# Replacements in a nanobody designed against a clostridial anti-sigma factor antagonist

Target, an anti-sigma factor antagonist from Clostridia: MSGELNIKEENLGDSIEVYLDGEVDIYTSQRLKDKLYGIIEKNQLDLRINCRDLSYIDSTGLGIFVGALKKAKQNGKSIYISELKENIKKLFMITGLDKLFIIEE

Starting nanobody, numbered sequentially along the chain: QVQLVESGGGLVQPGGSLRLSCVDSRSNSSNLINNWYRQAPGKERELVAALFGLDFTLYADSVKGRFTISRDNAKNTVYLQMRDLKPEDTAVYYCNLLDPGTLRFGPWGQGTQVTVSS

Here is the predicted structure of the unmutated complex.
């Protein structure tokens, strides 16, 4: 359903894993931004974003991912993205984002 | 129906500047990805710049530091500011919108020719 996003966070010791469940759009993007940027500002760990249950992401959401990556790289860290659904994986490939992020199965 | 009208191209000397404009007659584009592409003779169309949301940008390595993509939402216009132009920038430049939900581009416009020649 549009406008719903649940975000869970898990500290794995050497990284932080975030699980996205739902959709990133105009109604949920600020919550995503606050969560991701907050984790990066409080940690000097790699960020892992598990997208198994991410069903939709729009231009603003992709921009938040890019902004998060830029912040992480300021501390020499990267962002790993895992379990993208096929349509969203294609979106990353078409936009060239697959070359900026570390995409995992 | 999306109508994209590119303008601002022309003939310019190396080192010169041009600002390209792309007007979208529809008003709803914040969920779409704004792109500039170019196609030189005998080459494939290539991505030059992308704008995600309101302010996140990516650029092809060949244009980083010289080109800037931006958007004026009040005018539904996307710009490509080109500085320090080089002969290899000669191409027809196209703007387009990518729908992240459908993975479809809107209809391509006619493009605008940029020619960099001494």
């Amino acid at each position: 359903m549009s406008g719903e996003l649940n975000i869970k966070e898990e500290n794995l010791g050497d990284s932080i894993e975030v699980y996205l469940d739902g959709e990133v759009d105009i109604y949920t993007s600020q919550r995503l931004k606050d969560k991701l940027y907050g984790i990066i500002e409080k940690n000097q760990l790699d960020l892992r974003i598990n997208c198994r249950d991410l069903s939709y992401i729009d231009s603003t959401g992709l921009g938040i991912f890019v902004g998060a990556l830029k912040k992480a790289k300021q501390n020499g860290k990267s962002i790993y993205i895992s379990e993208l659904k096929e349509n969203i994986k294609k979106l990353f490939m078409i936009t060239g984002l697959d070359k900026l992020f570390i995409i995992e199965e | 129906q999306v109508q994209l009208v590119e303008s601002g191209g022309g003939l310019v000397q190396p080192g010169g500047s041009l600002r390209l404009s792309c007007v979208d007659s529809r008003s709803n584009s914040s969920n779409l990805i704004n792109n500039w592409y170019r196609q030189a003779p005998g080459k494939e169309r290539e991505l030059v710049a992308a704008l995600f949301g309101l302010d996140f940008t990516l650029y092809a390595d060949s244009v980083k530091g010289r080109f800037t993509i931006s958007r004026d939402n009040a005018k539904n216009t996307v710009y490509l500011q080109m500085r320090d132009l080089k002969p290899e920038d000669t191409a027809v430049y196209y703007c387009n919108l990518l729908d992240p939900g459908t993975l479809r581009f809107g209809p391509w416009g006619q493009g605008t020719q940029v020619t960099v020649s001494s």

All structures and binding outcomes reported here were predicted by computation rather than measured.

Step 1. S30L/F52L replaced the binder's Ser30 (CDR1), which grazed target Ser59 and Thr60, and Phe52 (CDR2), which packed against target Leu62, Thr95 and Leu97. The pair was likely an improvement in binding and became the parent sequence. Leu30 made a backbone hydrogen bond to Thr60, and Leu52 lay against Leu62 and Gly63, while binder Leu58 lost target Leu100. A closer fit to the helix carrying Thr60 and Gly63 may explain the gain, although neither replacement was isolated.

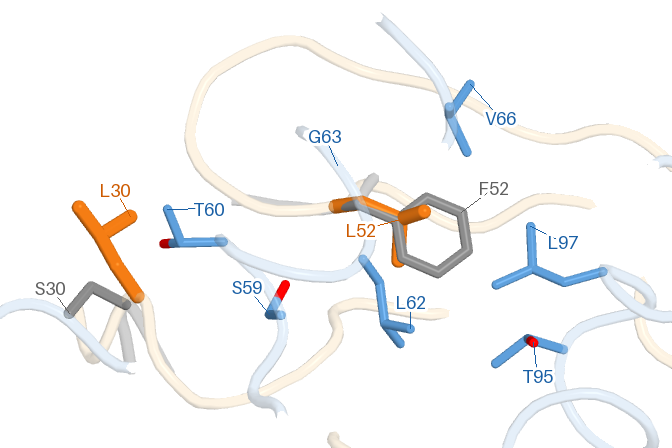
S30L/F52L near target Ser59, Thr60, Leu62, Gly63, Thr95 and Leu97, with old side chains in gray, new ones in orange and target residues in blue. Each close-up shows one of several predicted models, with close polar atoms joined by dashes; the discussion ignores those that don't recur across predictions.

Step 2. N31S/I33V altered CDR1, where Asn31 packed against target Asp58 and shared a backbone hydrogen bond with Ser59, and Ile33 rested on Ser59. Given these replacements, the variant was expected to bind far less well than the parent sequence, which was retained. No reliable bound arrangement emerged. Shortening both side chains may have loosened the loop's hold around Ser59.

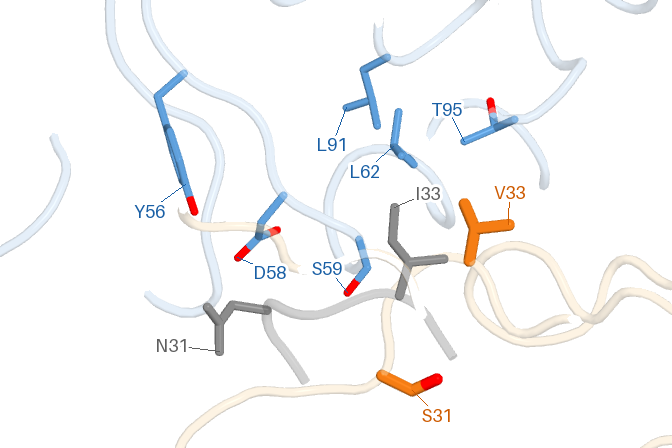
N31S/I33V with target Tyr56, Asp58, Ser59, Leu62, Leu91 and Thr95.

Step 3. L32H/T57A replaced Leu32 (CDR1), whose backbone hydrogen-bonded to target Ser59, and Thr57 (CDR2), which had no consistent target contact. For this binder, the pair was predicted to be about binding-neutral and was not kept. His32 preserved the backbone bond, and Ala57 stayed clear of the target. Binder Leu51, Leu52 and Phe56 gained contacts with Ser59, Leu97 and Val66, respectively, possibly offsetting the loss of Leu30's bond to Thr60 and Leu52's packing on Gly63.

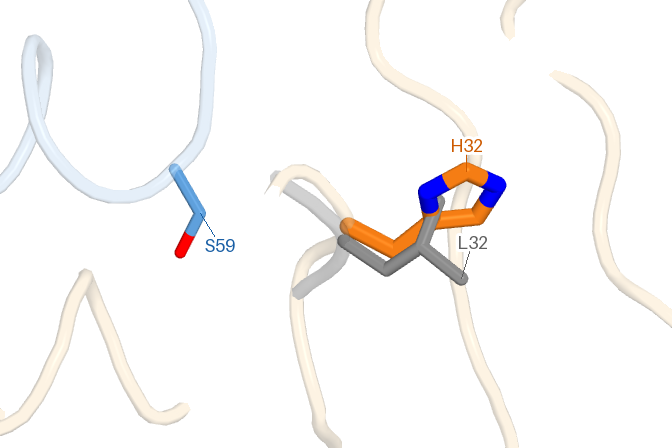
L32H beside target Ser59.

Step 4. I33V/G101R changed Ile33, which rested on target Ser59, and Gly101 (CDR3), which only brushed target Tyr56. According to the structural model, the pair left binding essentially unaffected, and the parent sequence stood. Val33 still met Ser59, while Arg101 formed a salt bridge with target Glu23 and packed against Tyr56. Binder Leu52 also reached Leu97, and Leu98 and Phe105 reached Ile94. Either these contacts added little or the smaller Val33 cancelled their benefit. Its tolerance here suggested that N31S contributed to the loss in step 2.

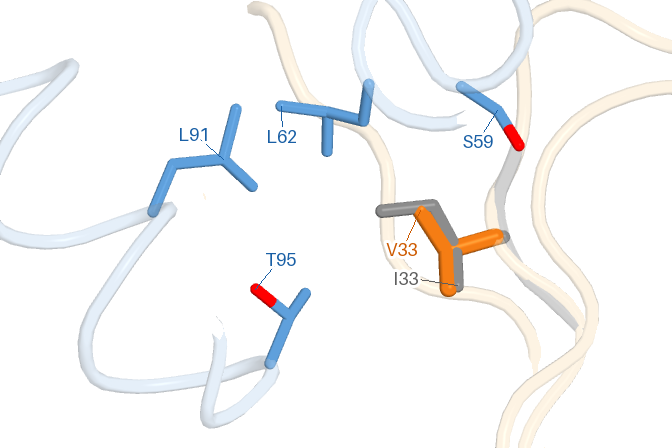
I33V with target Ser59, Leu62, Leu91 and Thr95.

Step 5. L32I/L51V replaced Leu32, with its backbone bond to target Ser59, and Leu51 (CDR2), which lightly touched the same residue. The pair was likely a large setback for binding and was discarded. Both contacts persisted, so they did not explain the result. Isoleucine and valine branch close to the backbone, which may have disturbed the loops' own packing.

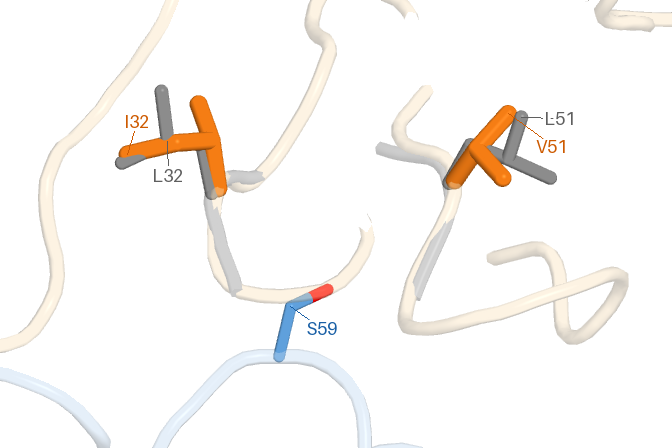
L32I/L51V around target Ser59.

Step 6. F56I/G101R replaced binder Phe56 (CDR2), which lay over target Gly63 and Gly67, and Gly101, which brushed target Tyr56. Given this combination, the variant was expected to surpass the parent sequence in binding, and it became the new parent. Ile56 packed against Gly63 and Val66, and Arg101 again engaged Glu23 and Tyr56. Glycines leave a shallow surface on a helix, and isoleucine may fit this one well beside Val66. Since G101R had brought no net gain alongside I33V, F56I plausibly contributed, but the credit could not be divided.

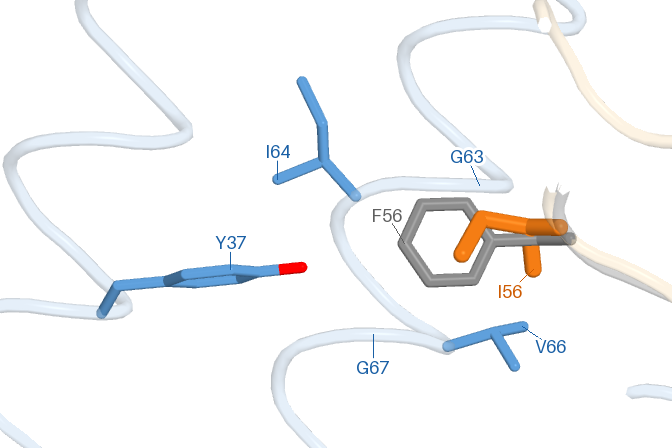
F56I with target Tyr37, Gly63, Ile64, Val66 and Gly67.

Step 7. L52A/L103P replaced Leu52, which contacted target Leu62 and Gly63, and Leu103 (CDR3), which lay along target Asn87, Lys90 and Leu91. For this binder, the pair was predicted to hinder binding severely and was dropped. The complex could not be modelled with confidence. Hydrophobic bulk had been removed from two separate helical patches, and proline may also have distorted CDR3.

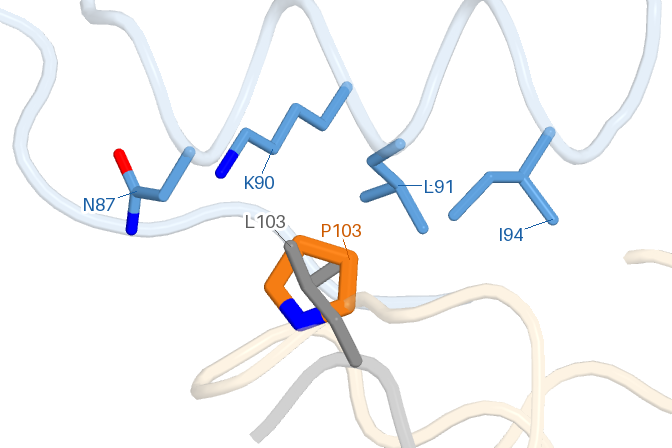
L103P with target Asn87, Lys90, Leu91 and Ile94.

Step 8. G53N added a side chain at Gly53 (CDR2), whose backbone made hydrogen bonds to target Ser59, including one to its main chain. According to the structural model, this single replacement greatly decreased binding, and it was not kept. Asn53 packed against Ser59 and Thr60 and hydrogen-bonded to Thr60, but only one backbone bond to Ser59 survived. Binder Leu58 gained Thr95, whereas Leu30 lost its bonds to Thr60 and Asn31 lost Asp58. The side chain probably crowded a close backbone approach and displaced CDR1.

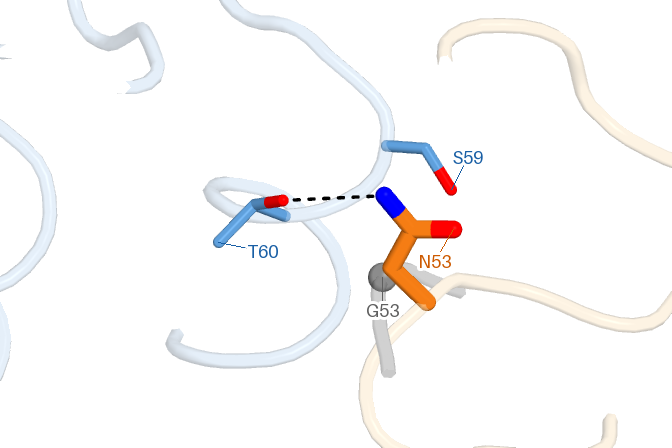
G53N beside target Ser59 and Thr60.

Step 9. P100A/L103I altered CDR3, where Pro100 packed against target Asp58 and Leu91, and Leu103 against Asn87, Lys90 and Leu91. The pair was likely a major setback for binding, so the parent sequence remained. Ala100 only skimmed its neighbors, and Ile103 no longer reached Asn87. In CDR1, Leu30 traded Thr60 for target Ile26 and Ser59, and Asn31 traded Asp58 for a hydrogen bond to Tyr56. Losing the proline's packing and rigidity, or the leucine's reach, may have let the binder shift.

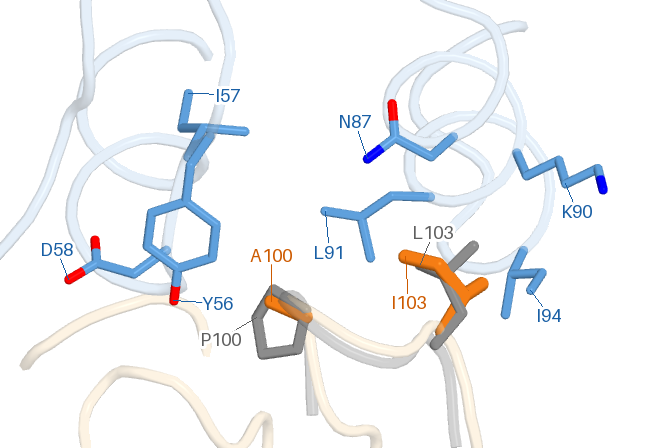
P100A/L103I with target Tyr56, Ile57, Asp58, Asn87, Lys90, Leu91 and Ile94.

Step 10. G106T replaced Gly106 (CDR3), which had no stable contact with the target. Given this replacement, the variant was expected to bind better than the parent sequence and was carried forward. Thr106 made no stable contact either, so the interface offered no direct explanation. Threonine permits fewer backbone conformations than glycine and may have steadied CDR3.

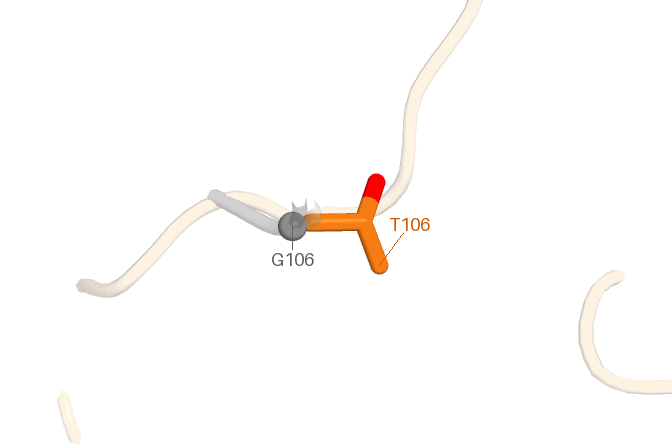
G106T, with no target residue close enough to be drawn.

Step 11. P100A/R101F replaced binder Pro100, set against target Asp58 and Leu91, and Arg101, which engaged target Glu23 and Tyr56. For this binder, the pair was predicted to hinder binding greatly and was set aside. No dependable complex was obtained. Phenylalanine could not supply the salt bridge, but P100A had also featured in the large loss of step 9, so the missing proline may have been responsible.

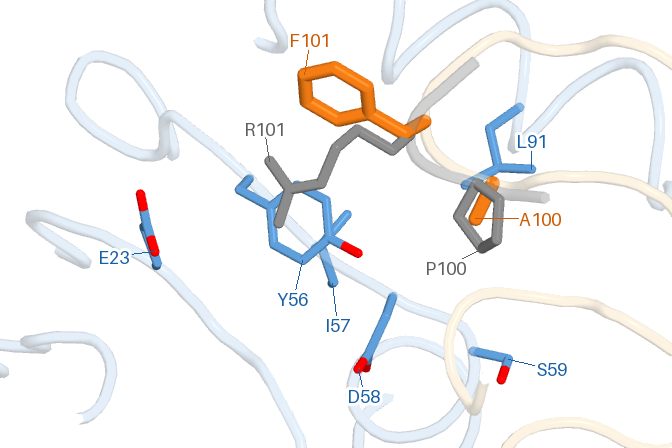
P100A/R101F with target Glu23, Tyr56, Ile57, Asp58, Ser59 and Leu91.

Step 12. N31L/R101L put leucine in place of Asn31, which contacted target Asp58 and Ser59, and Arg101, the partner of Glu23 and Tyr56. According to the structural model, the pair sharply decreased binding, and the parent sequence was unchanged. The binder's placement was uncertain. Both positions faced acidic loop residues, which nonpolar side chains would be expected to suit poorly.

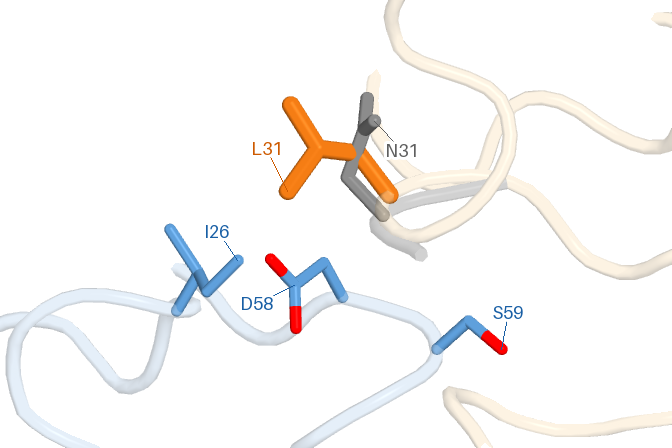
N31L with target Ile26, Asp58 and Ser59.

Step 13. L30I/L58P replaced Leu30, which in this parent only grazed target Ser59 and Thr60, and binder Leu58 (CDR2), which packed against target Val66 and Leu97. The pair was likely a large setback for binding and was not adopted. Ile30 kept the same light contacts, while Pro58 held Leu97 but lost Val66. New packing of binder Ile33 on Thr95 and Leu52 on Leu97 did not compensate. Proline, being shorter and lacking a backbone NH, may have both uncovered the hydrophobic patch and strained CDR2.

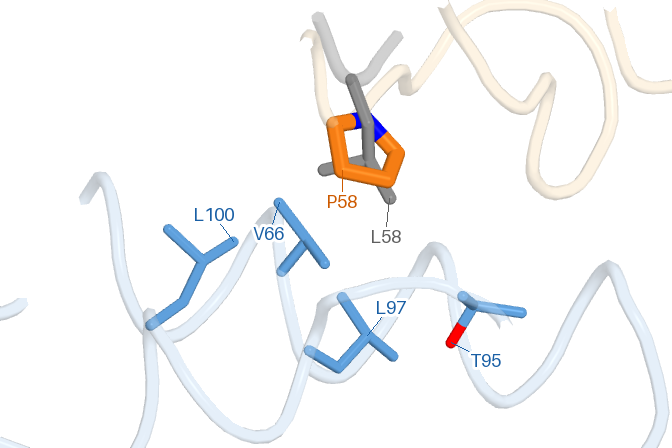
L58P with target Val66, Thr95, Leu97 and Leu100.

Step 14. L32F/L98S changed Leu32, bonded through its backbone to target Ser59, and Leu98 (CDR3), which packed against target Ile94. Given these replacements, the variant was expected to fall far short of the parent sequence in binding and was discarded. Its bound position could not be established. Serine would offer Ile94 little hydrophobic cover, and the phenylalanine may have crowded CDR1, although histidine had been tolerated there in step 3.

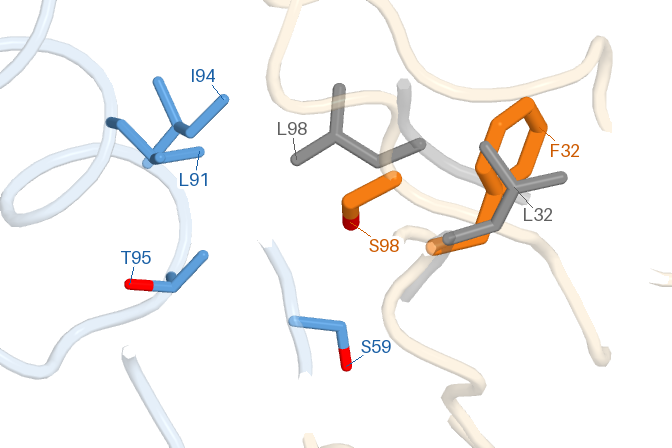
L32F/L98S with target Ser59, Leu91, Ile94 and Thr95.

Step 15. L30F/R101Y introduced aromatic rings at Leu30, in light contact with target Ser59 and Thr60, and Arg101, which met Glu23 and Tyr56. For this binder, the pair was predicted to hinder binding and was not retained. Phe30 made a backbone hydrogen bond to Thr60, and Tyr101 still packed against Tyr56, but the salt bridge was gone. Ring packing was possibly an incomplete substitute for the charge pair.

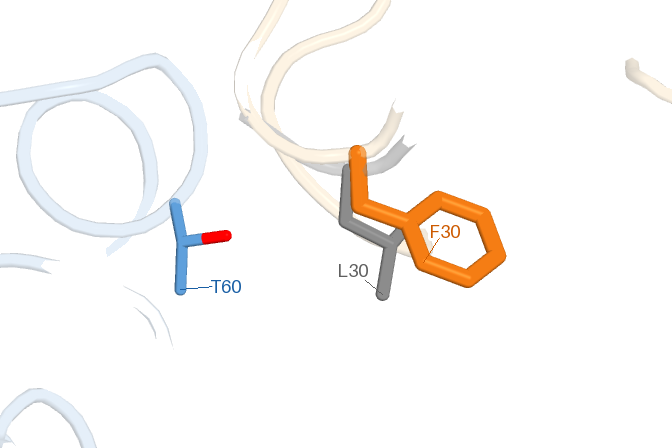
L30F beside target Thr60.

Step 16. L98Y/R101Q replaced Leu98, which lay on target Ile94, and Arg101, which contacted target Glu23 and Tyr56. According to the structural model, the pair greatly decreased binding, and the parent sequence was kept. No trustworthy arrangement of the complex was found. Tyrosine may have been too large beside Ile94, and glutamine lacked the charge to pair with Glu23.

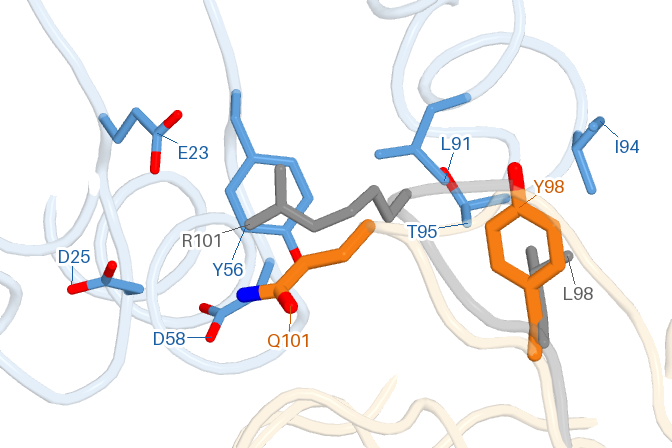
L98Y/R101Q laid onto the parent's pose, with target Glu23, Asp25, Tyr56, Asp58, Leu91, Ile94 and Thr95.

Step 17. L52F restored the original residue in place of Leu52, which packed against target Leu62 and Gly63. The replacement was likely a wash for binding and was not carried forward. Phe52 kept both contacts and added Leu97. Binder Thr57 gained a backbone hydrogen bond to target Lys70, and Leu58 moved from Val66 and Leu97 to target Leu100. The patch apparently accommodated either large hydrophobic residue, hinting that S30L mattered more in step 1, although the surrounding sequence had since changed.

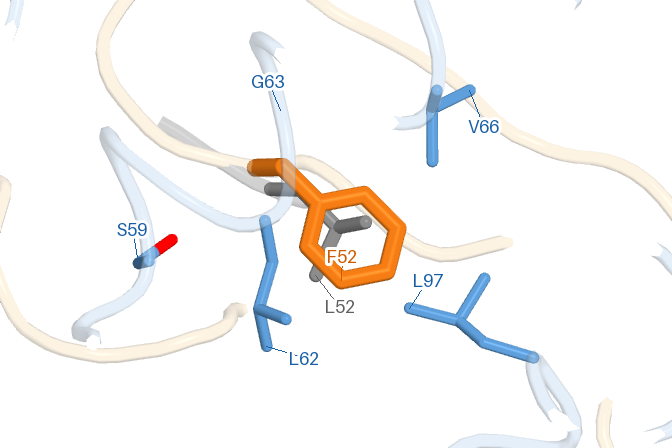
L52F with target Ser59, Leu62, Gly63, Val66 and Leu97.

The best design was the one from step 10, carrying S30L/F52L/F56I/G101R/G106T. It was predicted to bind far better than the starting nanobody, with a confidently modelled interface.

Final sequence: QVQLVESGGGLVQPGGSLRLSCVDSRSNSLNLINNWYRQAPGKERELVAALLGLDITLYADSVKGRFTISRDNAKNTVYLQMRDLKPEDTAVYYCNLLDPRTLRFTPWGQGTQVTVSS

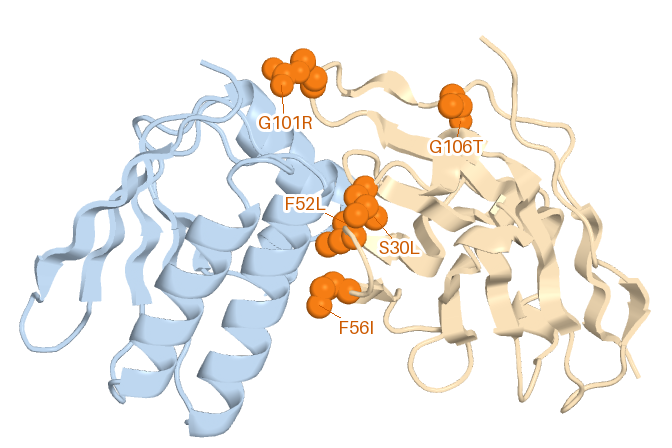
The final complex, with the target in pale blue, the binder in pale orange and side chains that differ from the start as orange spheres.

The predictions favored a close backbone fit around target Ser59, supplied by binder Asn31, Leu32 and Gly53, with Ile33 packed alongside. On the target's helices they favored sizeable hydrophobic side chains: binder Leu52 or Phe52 on Leu62 and Gly63, Ile56 on Gly63 and Val66, and Leu58 on Val66 and Leu97. Framework Leu47 covered target Thr95. In CDR3, Leu98 and Phe105 met target Ile94, Leu103 lay along Asn87, Lys90 and Leu91, and Pro100 spanned Asp58 and Leu91. The target's acidic loop residues appeared to prefer polar partners, with Asn31 at Asp58 and Arg101 at Glu23. Threonine was favored over glycine at binder position 106 despite lying outside the interface.

The clearest thing to avoid was added bulk at binder Gly53, as tested with asparagine. The predictions also disfavored variants that shrank the hydrophobic contact residues, put proline at binder position 58 or 103, or replaced Asn31, Leu98, Pro100 or Arg101, although that evidence came from paired replacements. Additional contacts alone did not ensure better predicted binding, particularly when the backbone fit at target Ser59 and Thr60 was disturbed.